# Designing a minibinder for a bacterial four-helix bundle

The target is a four-helix bundle protein from bacteria. Its binding site is a helical surface where aromatic and aliphatic side chains lie alongside polar and charged ones.

Target sequence: MGEINRDIYERCVRFSEVAVAVLRKLKPDYIDRVLIVQLVRSATSVGANMMEASESVSKRDFVNRLSIALKEAKESRYWIKLLAVTHSEVESLLVESDEIVKILATIKRRYLLATQV

Starting binder, a 71-residue helical miniprotein: MSVEERIEEVVDDVVEQVGHNKELIVEIIELLKNASKDPEEAKKDLEKAEDKFPKAVADGLREIFEILAAA

Modelled complex:
Amino acid sequence: MGEINRDIYERCVRFSEVAVAVLRKLKPDYIDRVLIVQLVRSATSVGANMMEASESVSKRDFVNRLSIALKEAKESRYWIKLLAVTHSEVESLLVESDEIVKILATIKRRYLLATQV
Amino acid sequence: MSVEERIEEVVDDVVEQVGHNKELIVEIIELLKNASKDPEEAKKDLEKAEDKFPKAVADGLREIFEILAAA
């Protein structure tokens, strides 16, 4: 828990912030509105759960928060991918969501392997 | 209020009623994409799938498709 790179917590919070900022600038059609509602929920959940994980009081609490953040990052990546079809403005957000998924998955795997021992 | 604004209002209400149900949201997105191309076919697709949705959601989707078909 205390040996996780602080950069990932801040990066996830920034991902949430950038997602909201980019989405506010779009001019969406009614289909995009469905995607945007879902993405706002999932992207803000990434930052919120990683912020909670950074202050977790137990290994169990940390794993719970990390697992939620990872699930929400994967969901965000999916919604961003759909939105990117018609909105090139979100391409950098798509790239960042994929990086966050990879990093959080690696942290989770490392943690689970360590606790088996 | 424009036709587009009415559609957006109904979409927002539908999404609020479905919430976090990802499987239903994906189905709704697909139905809306189909309706943008062929509203009459989308109405038929909705009739076949109505059991998957809460009644209020199905009613909202039907309203959207009727508006699209009339435009």

At the start, binder helix 1 meets target Y30, R33, V34 and V37, and the following loop reaches target R41. Binder helix 2 lies across target Y30, I31, V34, L35, Q38 and W79. None of these binders has been made or assayed, so all structures and outcomes are computed. Each trial changes the binder and is compared with the best design so far.

## Trial 1

Problem: What does V11T, in helix 1, do to predicted binding?

Solution: V11T reduces predicted binding and is dropped. V11 rests against target Y30, whereas threonine only grazes target Y30 and V34. Trading a methyl group for a hydroxyl probably gives the ring a poorer nonpolar partner in this setting.

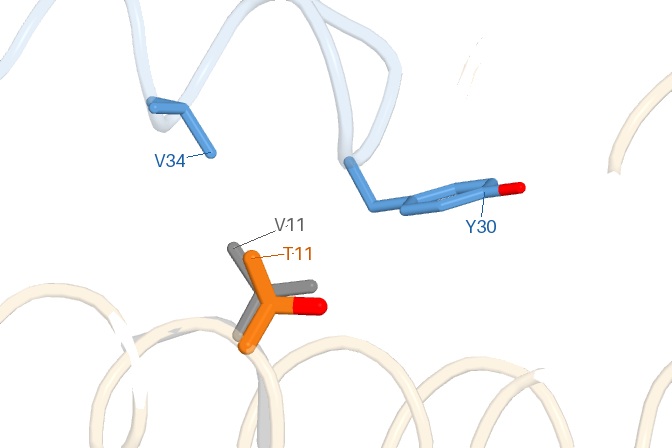
V11T, with the old side chain in gray, the new one in orange, and target Y30 and V34 in blue. Here and below, any dashes link polar atoms that lie close in one sampled model; some don't hold up in repeat predictions, and the text doesn't count them.

## Trial 2

Problem: How does I29V, in helix 2, compare with the starting design?

Solution: With I29V, predicted binding is essentially unchanged. Valine is one carbon smaller but still branched and nonpolar, and it keeps isoleucine's contacts with target V34 and L35. The starting design remains the best so far.

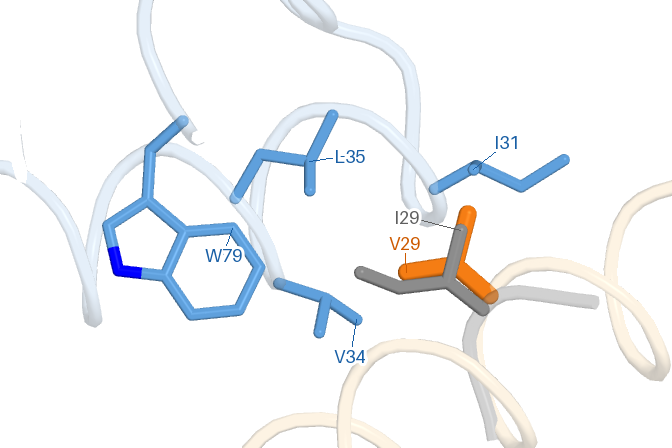
I29V beside target I31, V34, L35 and W79.

## Trial 3

Problem: What follows when S36D puts a negative charge on helix 2?

Solution: Predicted affinity falls with S36D, so serine stays. S36 only brushes target Y30, while aspartate forms a hydrogen bond with it. These contacts do not explain the loss, and they show that a new hydrogen bond is no guarantee of a predicted gain.

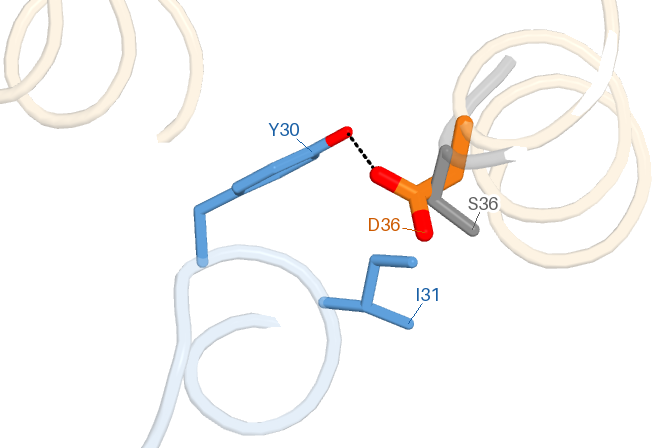
S36D next to target Y30 and I31.

## Trial 4

Problem: V15M lengthens a nonpolar side chain in helix 1. What is the effect?

Solution: V15M brings a large predicted loss and is discarded. Valine fits against target V34 and V37, but with methionine the binder cannot be placed reliably on the target. The longer side chain may not fit the available space.

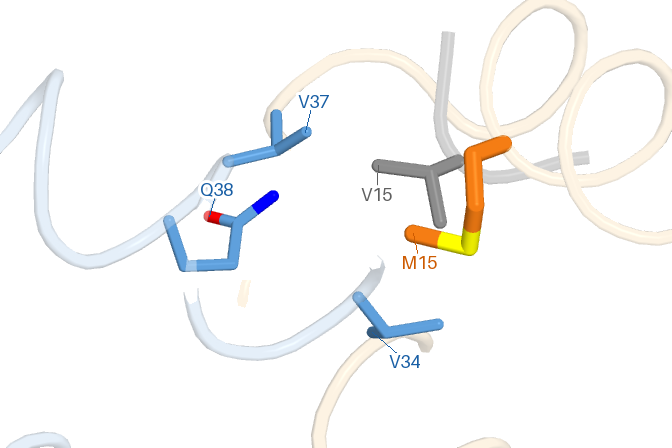
V15M with target V34, V37 and Q38.

## Trial 5

Problem: How do I7L, H20F, I29R and E63Q fare together?

Solution: Predicted binding is sharply reduced, the binding mode becomes uncertain, and none is kept. Originally I7 meets target Y30, H20 meets target R41, and I29 meets target V34 and L35, while E63 in helix 4 has no lasting contact. Charged arginine on a nonpolar patch is a plausible cause, but it is not tested alone.

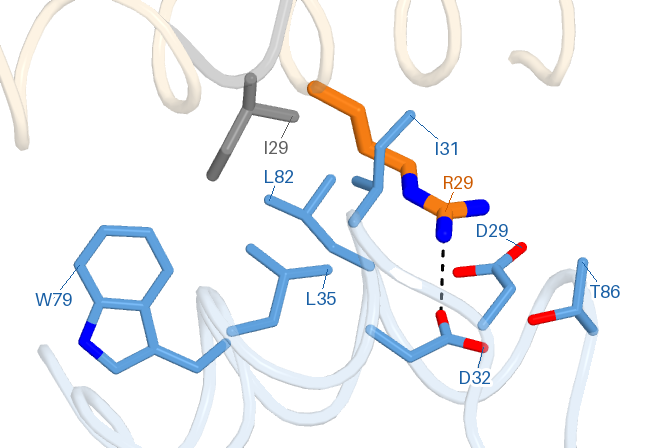
I29R among target residues including I31, L35 and W79.

## Trial 6

Problem: What comes of combining R6Q, D12E, I29Q and A56I?

Solution: This set is predicted to weaken binding greatly and is dropped, with no dependable model of the complex. R6 and A56 make no steady contact with the target. D12E may disturb the salt bridge to target R33, and I29Q puts a polar amide where isoleucine meets target V34 and L35. Their separate effects are unknown.

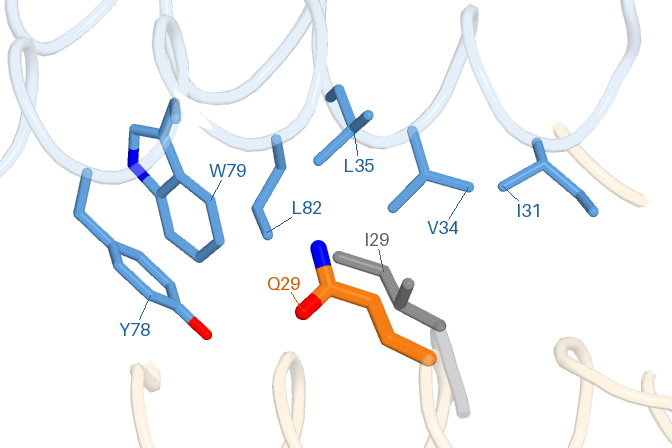
I29Q, laid onto the earlier design's pose, near target I31, V34, L35 and W79.

## Trial 7

Problem: K22P, I29A, K33L and S36D all lie in helix 2. What is their joint effect?

Solution: Predicted affinity falls steeply, no clear docking position emerges, and the set is discarded. Beforehand, K22 leans on target W79, while K33 and S36 skim target I31 and Y30, respectively. Alanine may be too small to replace I29 against target V34 and L35, though no single change can be blamed.

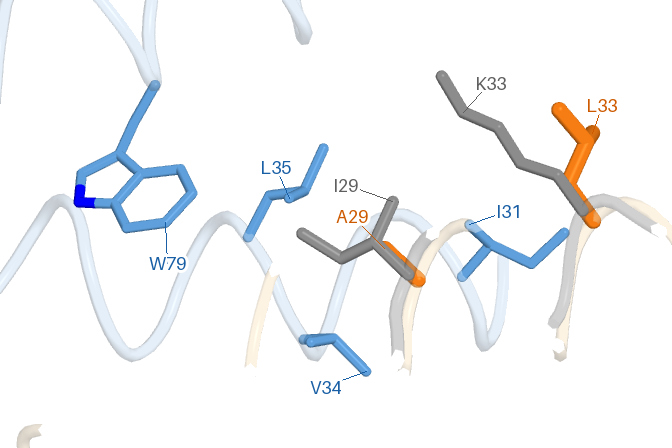
I29A and K33L with target I31, V34, L35 and W79.

## Trial 8

Problem: What happens with D12W, I25Q, L32M and L68I?

Solution: They give a large predicted loss and an uncertain complex, so all are dropped. D12W removes the charge that pairs with target R33, and I25Q adds polarity against target V34, Q38 and W79. Either could matter, as could replacing L32, which covers target Y30 and I31, or L68, which just reaches target Y30.

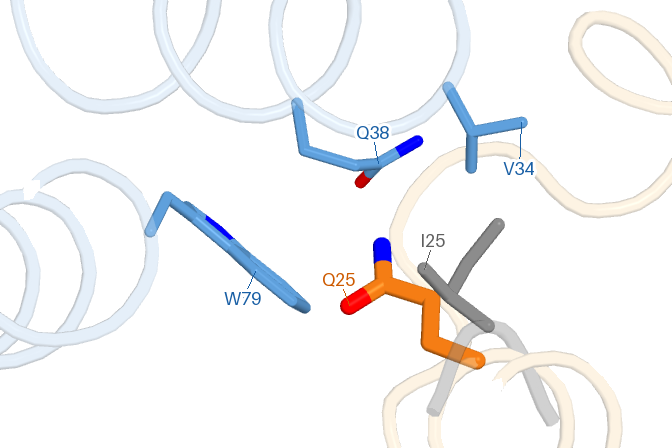
I25Q, overlaid on the earlier design's pose, with target V34, Q38 and W79.

## Trial 9

Problem: How does the binder respond to E8I, V15A, K22R and K33W?

Solution: Predicted binding is greatly reduced, with no trustworthy placement, and the starting design stands. There, E8 contacts target R33, V15 contacts target V34 and V37, K22 contacts target W79, and K33 grazes target I31. Alanine might leave a gap and tryptophan might crowd the interface, but these effects cannot be separated.

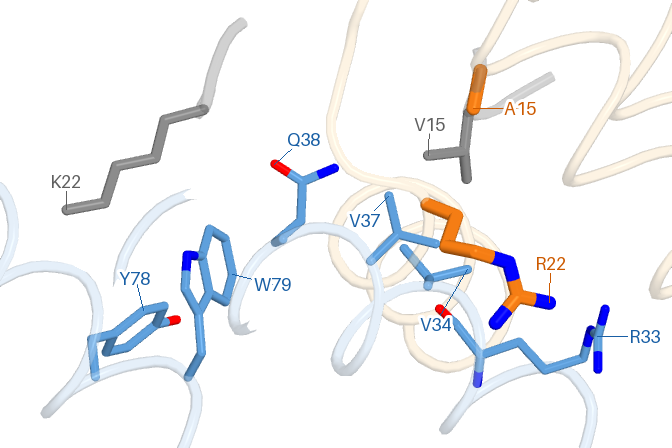
V15A and K22R, laid onto the earlier design's pose, near target V34, V37, Y78 and W79.

## Trial 10

Problem: What is the result of E8Q, V11T, I29V and A42G together?

Solution: Predicted binding is improved, and all four changes enter the best design so far. Q8 keeps the contact of E8 with target R33 and also reaches target Y30. T11 now sits against target Y30, and V29 still meets target V34 and L35. Position 42, in helix 3, has no steady target contact either way. Elsewhere, binder V15 loses touch with target V37.

Alone, V11T gives a predicted loss and I29V is neutral, so the gain presumably comes from E8Q, A42G or the combination.

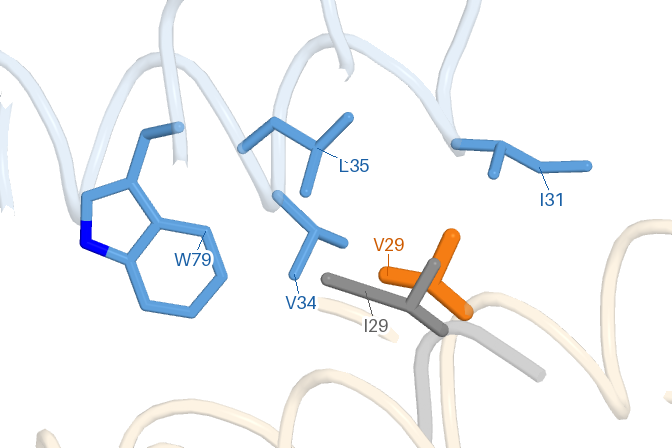
I29V facing target I31, V34, L35 and W79.

## Trial 11

Problem: What does I64K, in helix 4, do?

Solution: I64K is predicted to weaken binding severely and is not kept. Isoleucine makes only glancing contact with target Y30, yet the lysine variant has no reliable bound position. So slight a contact hardly explains this; I64 may instead support the binder's own nonpolar core.

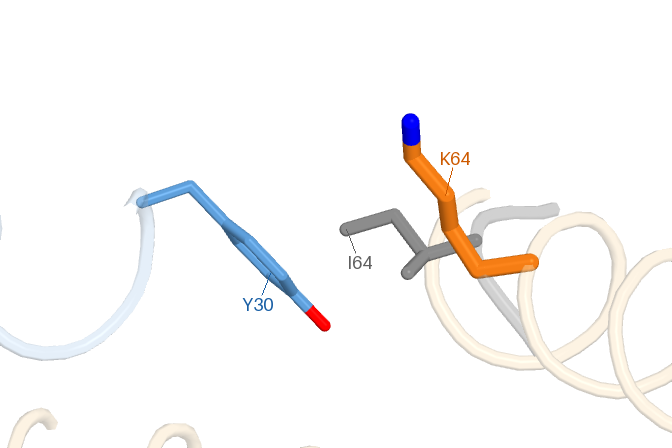
I64K, superimposed on the earlier design's pose, with target Y30.

## Trial 12

Problem: How does S36D fare in the present best design?

Solution: Predicted affinity rises, and S36D is carried forward. In this background S36 already forms a hydrogen bond to target Y30. Aspartate keeps that bond and also settles against target Y30 and I31.

The same change gives a predicted loss in trial 3, where it makes the bond without this packing. The changes from trial 10 may have seated the binder so that aspartate fits more closely.

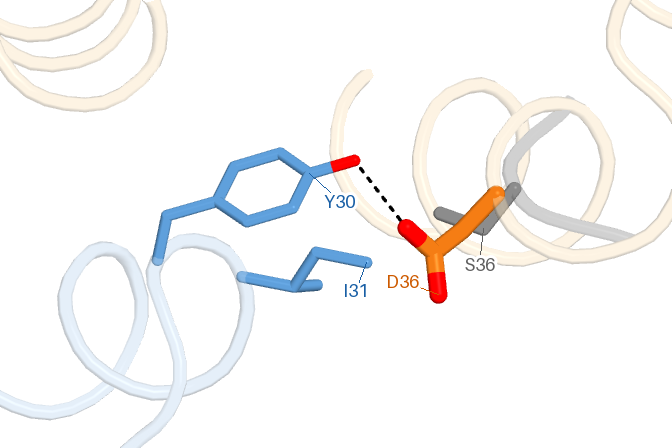
S36D alongside target Y30 and I31.

## Trial 13

Problem: L32Y brings an aromatic ring to helix 2. What follows?

Solution: L32Y causes a large predicted loss, so leucine stays. L32 nestles against target I31, whereas the tyrosine variant yields no convincing complex. A bulky ring with a polar tip probably suits this nonpolar spot poorly.

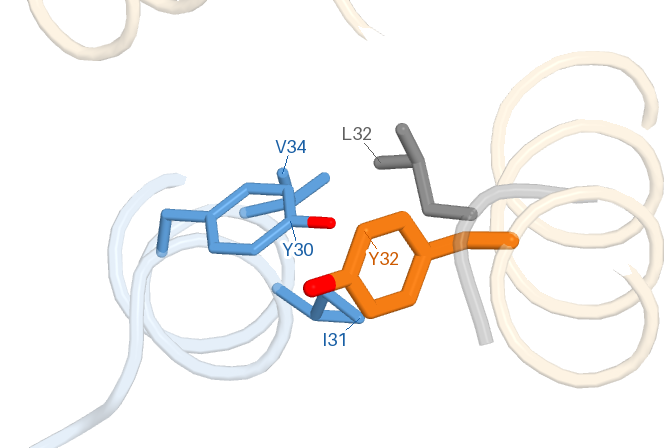
L32Y, laid onto the earlier design's pose, with target Y30, I31 and V34.

## Trial 14

Problem: What is the effect of K22P, near the start of helix 2?

Solution: K22P is predicted to strengthen binding and joins the best design so far. Proline, like lysine, lies against target W79. Binder H20 gains a hydrogen bond to target E75, while binder Q8 loses its contact with target Y30.

Proline is often tolerated in a helix's first turn, and its ring pairs well with aromatic surfaces. Its rigidity may also steady the loop that carries H20.

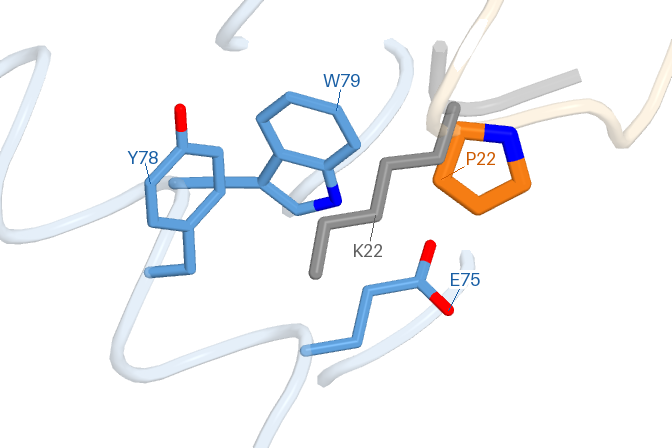
K22P with target E75, Y78 and W79.

## Trial 15

Problem: What does P22G do at that same position?

Solution: Predicted affinity drops sharply with P22G, and proline is retained. Glycine has almost no contact with target W79, which both proline and lysine cover. The missing side chain is a likely cause, perhaps together with a more flexible backbone.

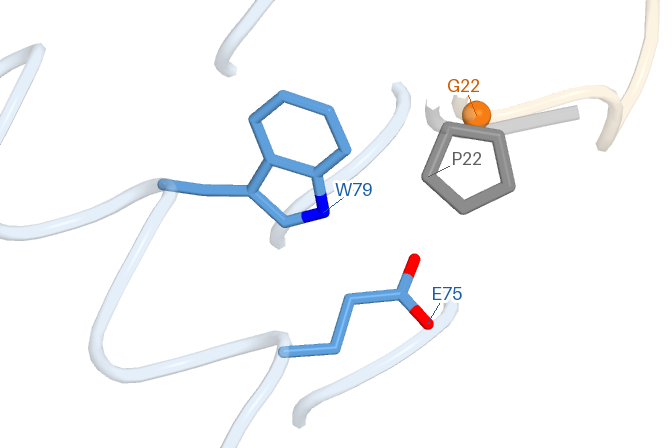
P22G near target E75 and W79.

## Trial 16

Problem: How do T11V, P22K, V29I and K37P perform as a set?

Solution: Predicted binding is much reduced, the bound arrangement is uncertain, and the set is dropped. The first three restore starting residues at positions facing target Y30, W79, and the V34 and L35 pair, respectively. K37 has no lasting target contact, but proline there could distort helix 2 beside binder D36. The reversions may also contribute, since P22K undoes a predicted gain.

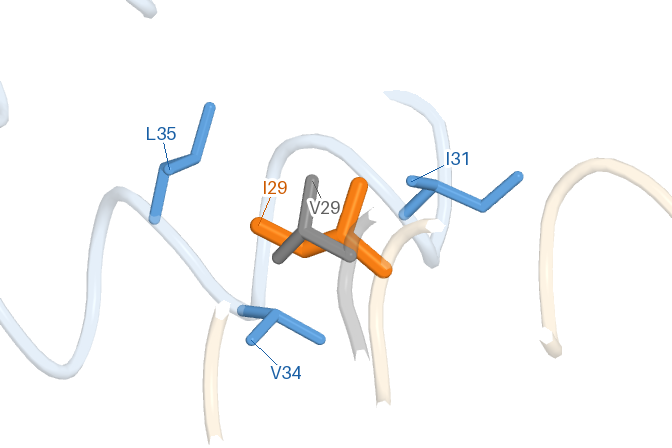
V29I beside target I31, V34 and L35.

## Trial 17

Problem: What happens with L32R in helix 2?

Solution: L32R is predicted to weaken binding greatly and is discarded. Leucine's contact with target I31 gives way to a complex that cannot be modelled with confidence. Arginine, like tyrosine, is larger and more polar than leucine, which suggests a need for a compact nonpolar side chain.

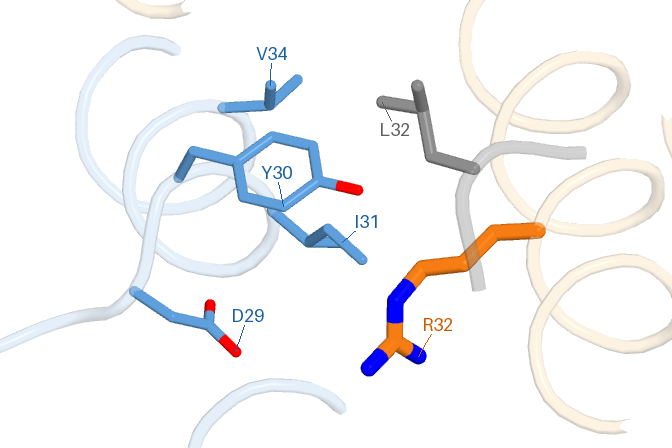
L32R, overlaid on the earlier design's pose, with target D29, Y30, I31 and V34.

## Trial 18

Problem: D36L swaps a carboxylate for a nonpolar branch. What is the outcome?

Solution: D36L gives a large predicted loss, with no dependable placement, so aspartate stays. D36 lies against target Y30 and I31 and forms a hydrogen bond with the tyrosine. Unlike serine or aspartate, leucine has no side-chain group for that bond, which may explain the result.

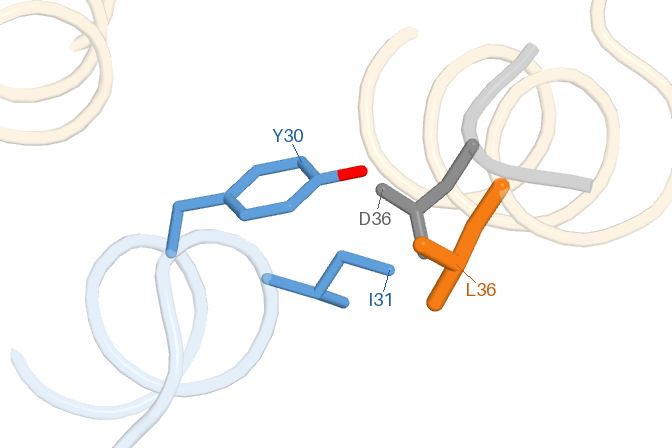
D36L next to target Y30 and I31.

## Trial 19

Problem: What do D12N, V15A, H20F and I25F do together?

Solution: Predicted affinity falls steeply, the binding mode is unclear, and none is adopted. D12N removes the charge paired with target R33, and V15A shortens a side chain touching target V34. H20F replaces a residue hydrogen-bonded to target R41 and E75, while I25F adds bulk against target V34, Q38 and W79. Any of these could contribute.

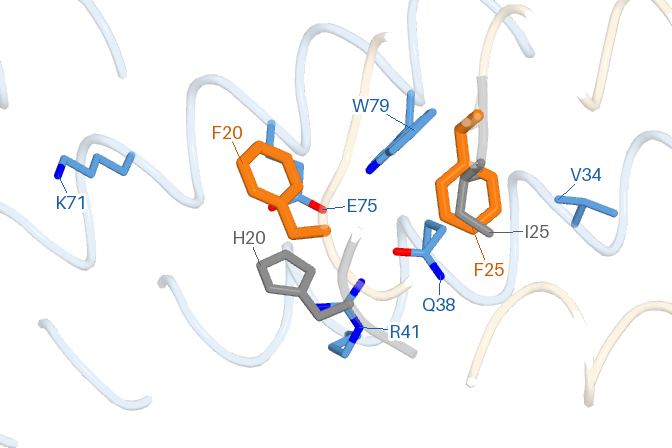
H20F and I25F with target V34, Q38, R41, K71, E75 and W79.

## The resulting design

The overall best is the design from trial 14: MSVEERIQEVTDDVVEQVGHNPELIVEIVELLKNADKDPEEGKKDLEKAEDKFPKAVADGLREIFEILAAA

It carries E8Q, V11T, K22P, I29V, S36D and A42G. Its predicted binding is greatly improved over the start, and its interface is modelled with confidence.

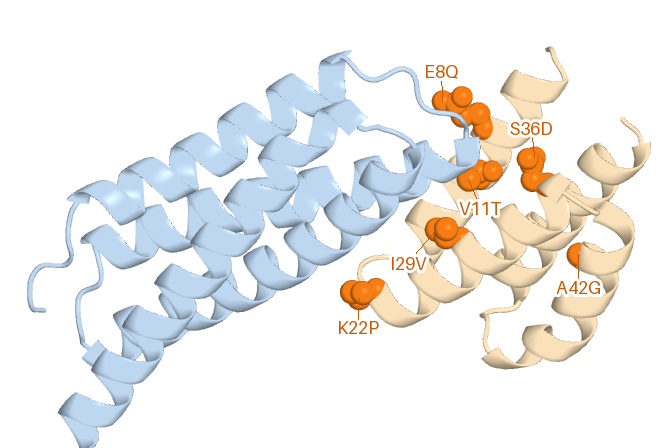
The whole final complex, with the target in pale blue, the binder in pale orange, and side chains that differ from the start as orange spheres.

## What this target wants from a binder

The predictions favor compact nonpolar side chains along binder helix 2. P22 rests on target W79, V26 on target Y78 and W79, and I25 on target V34, Q38 and W79. Valine or isoleucine at binder position 29 covers target V34 and L35, while L32, flanked by K33, covers target I31. In helix 1, I7 and T11 meet target Y30, and the small V15 meets target V34.

Around these contacts, the favored design places polar partners: an acidic D12 and a neighboring Q8 for target R33, H20 for hydrogen bonds to target R41 and E75, and D36 for a hydrogen bond to target Y30. Support for D12, H20 and I25 comes only from modelled contacts and combined changes. T11 and D36 need their context, since each alone reduces predicted binding in the starting design.

The predictions disfavor methionine at binder position 15, glycine at 22, large polar side chains at 32, leucine at 36 and lysine at 64. Less certainly, they also argue against polar or very small side chains at binder position 29.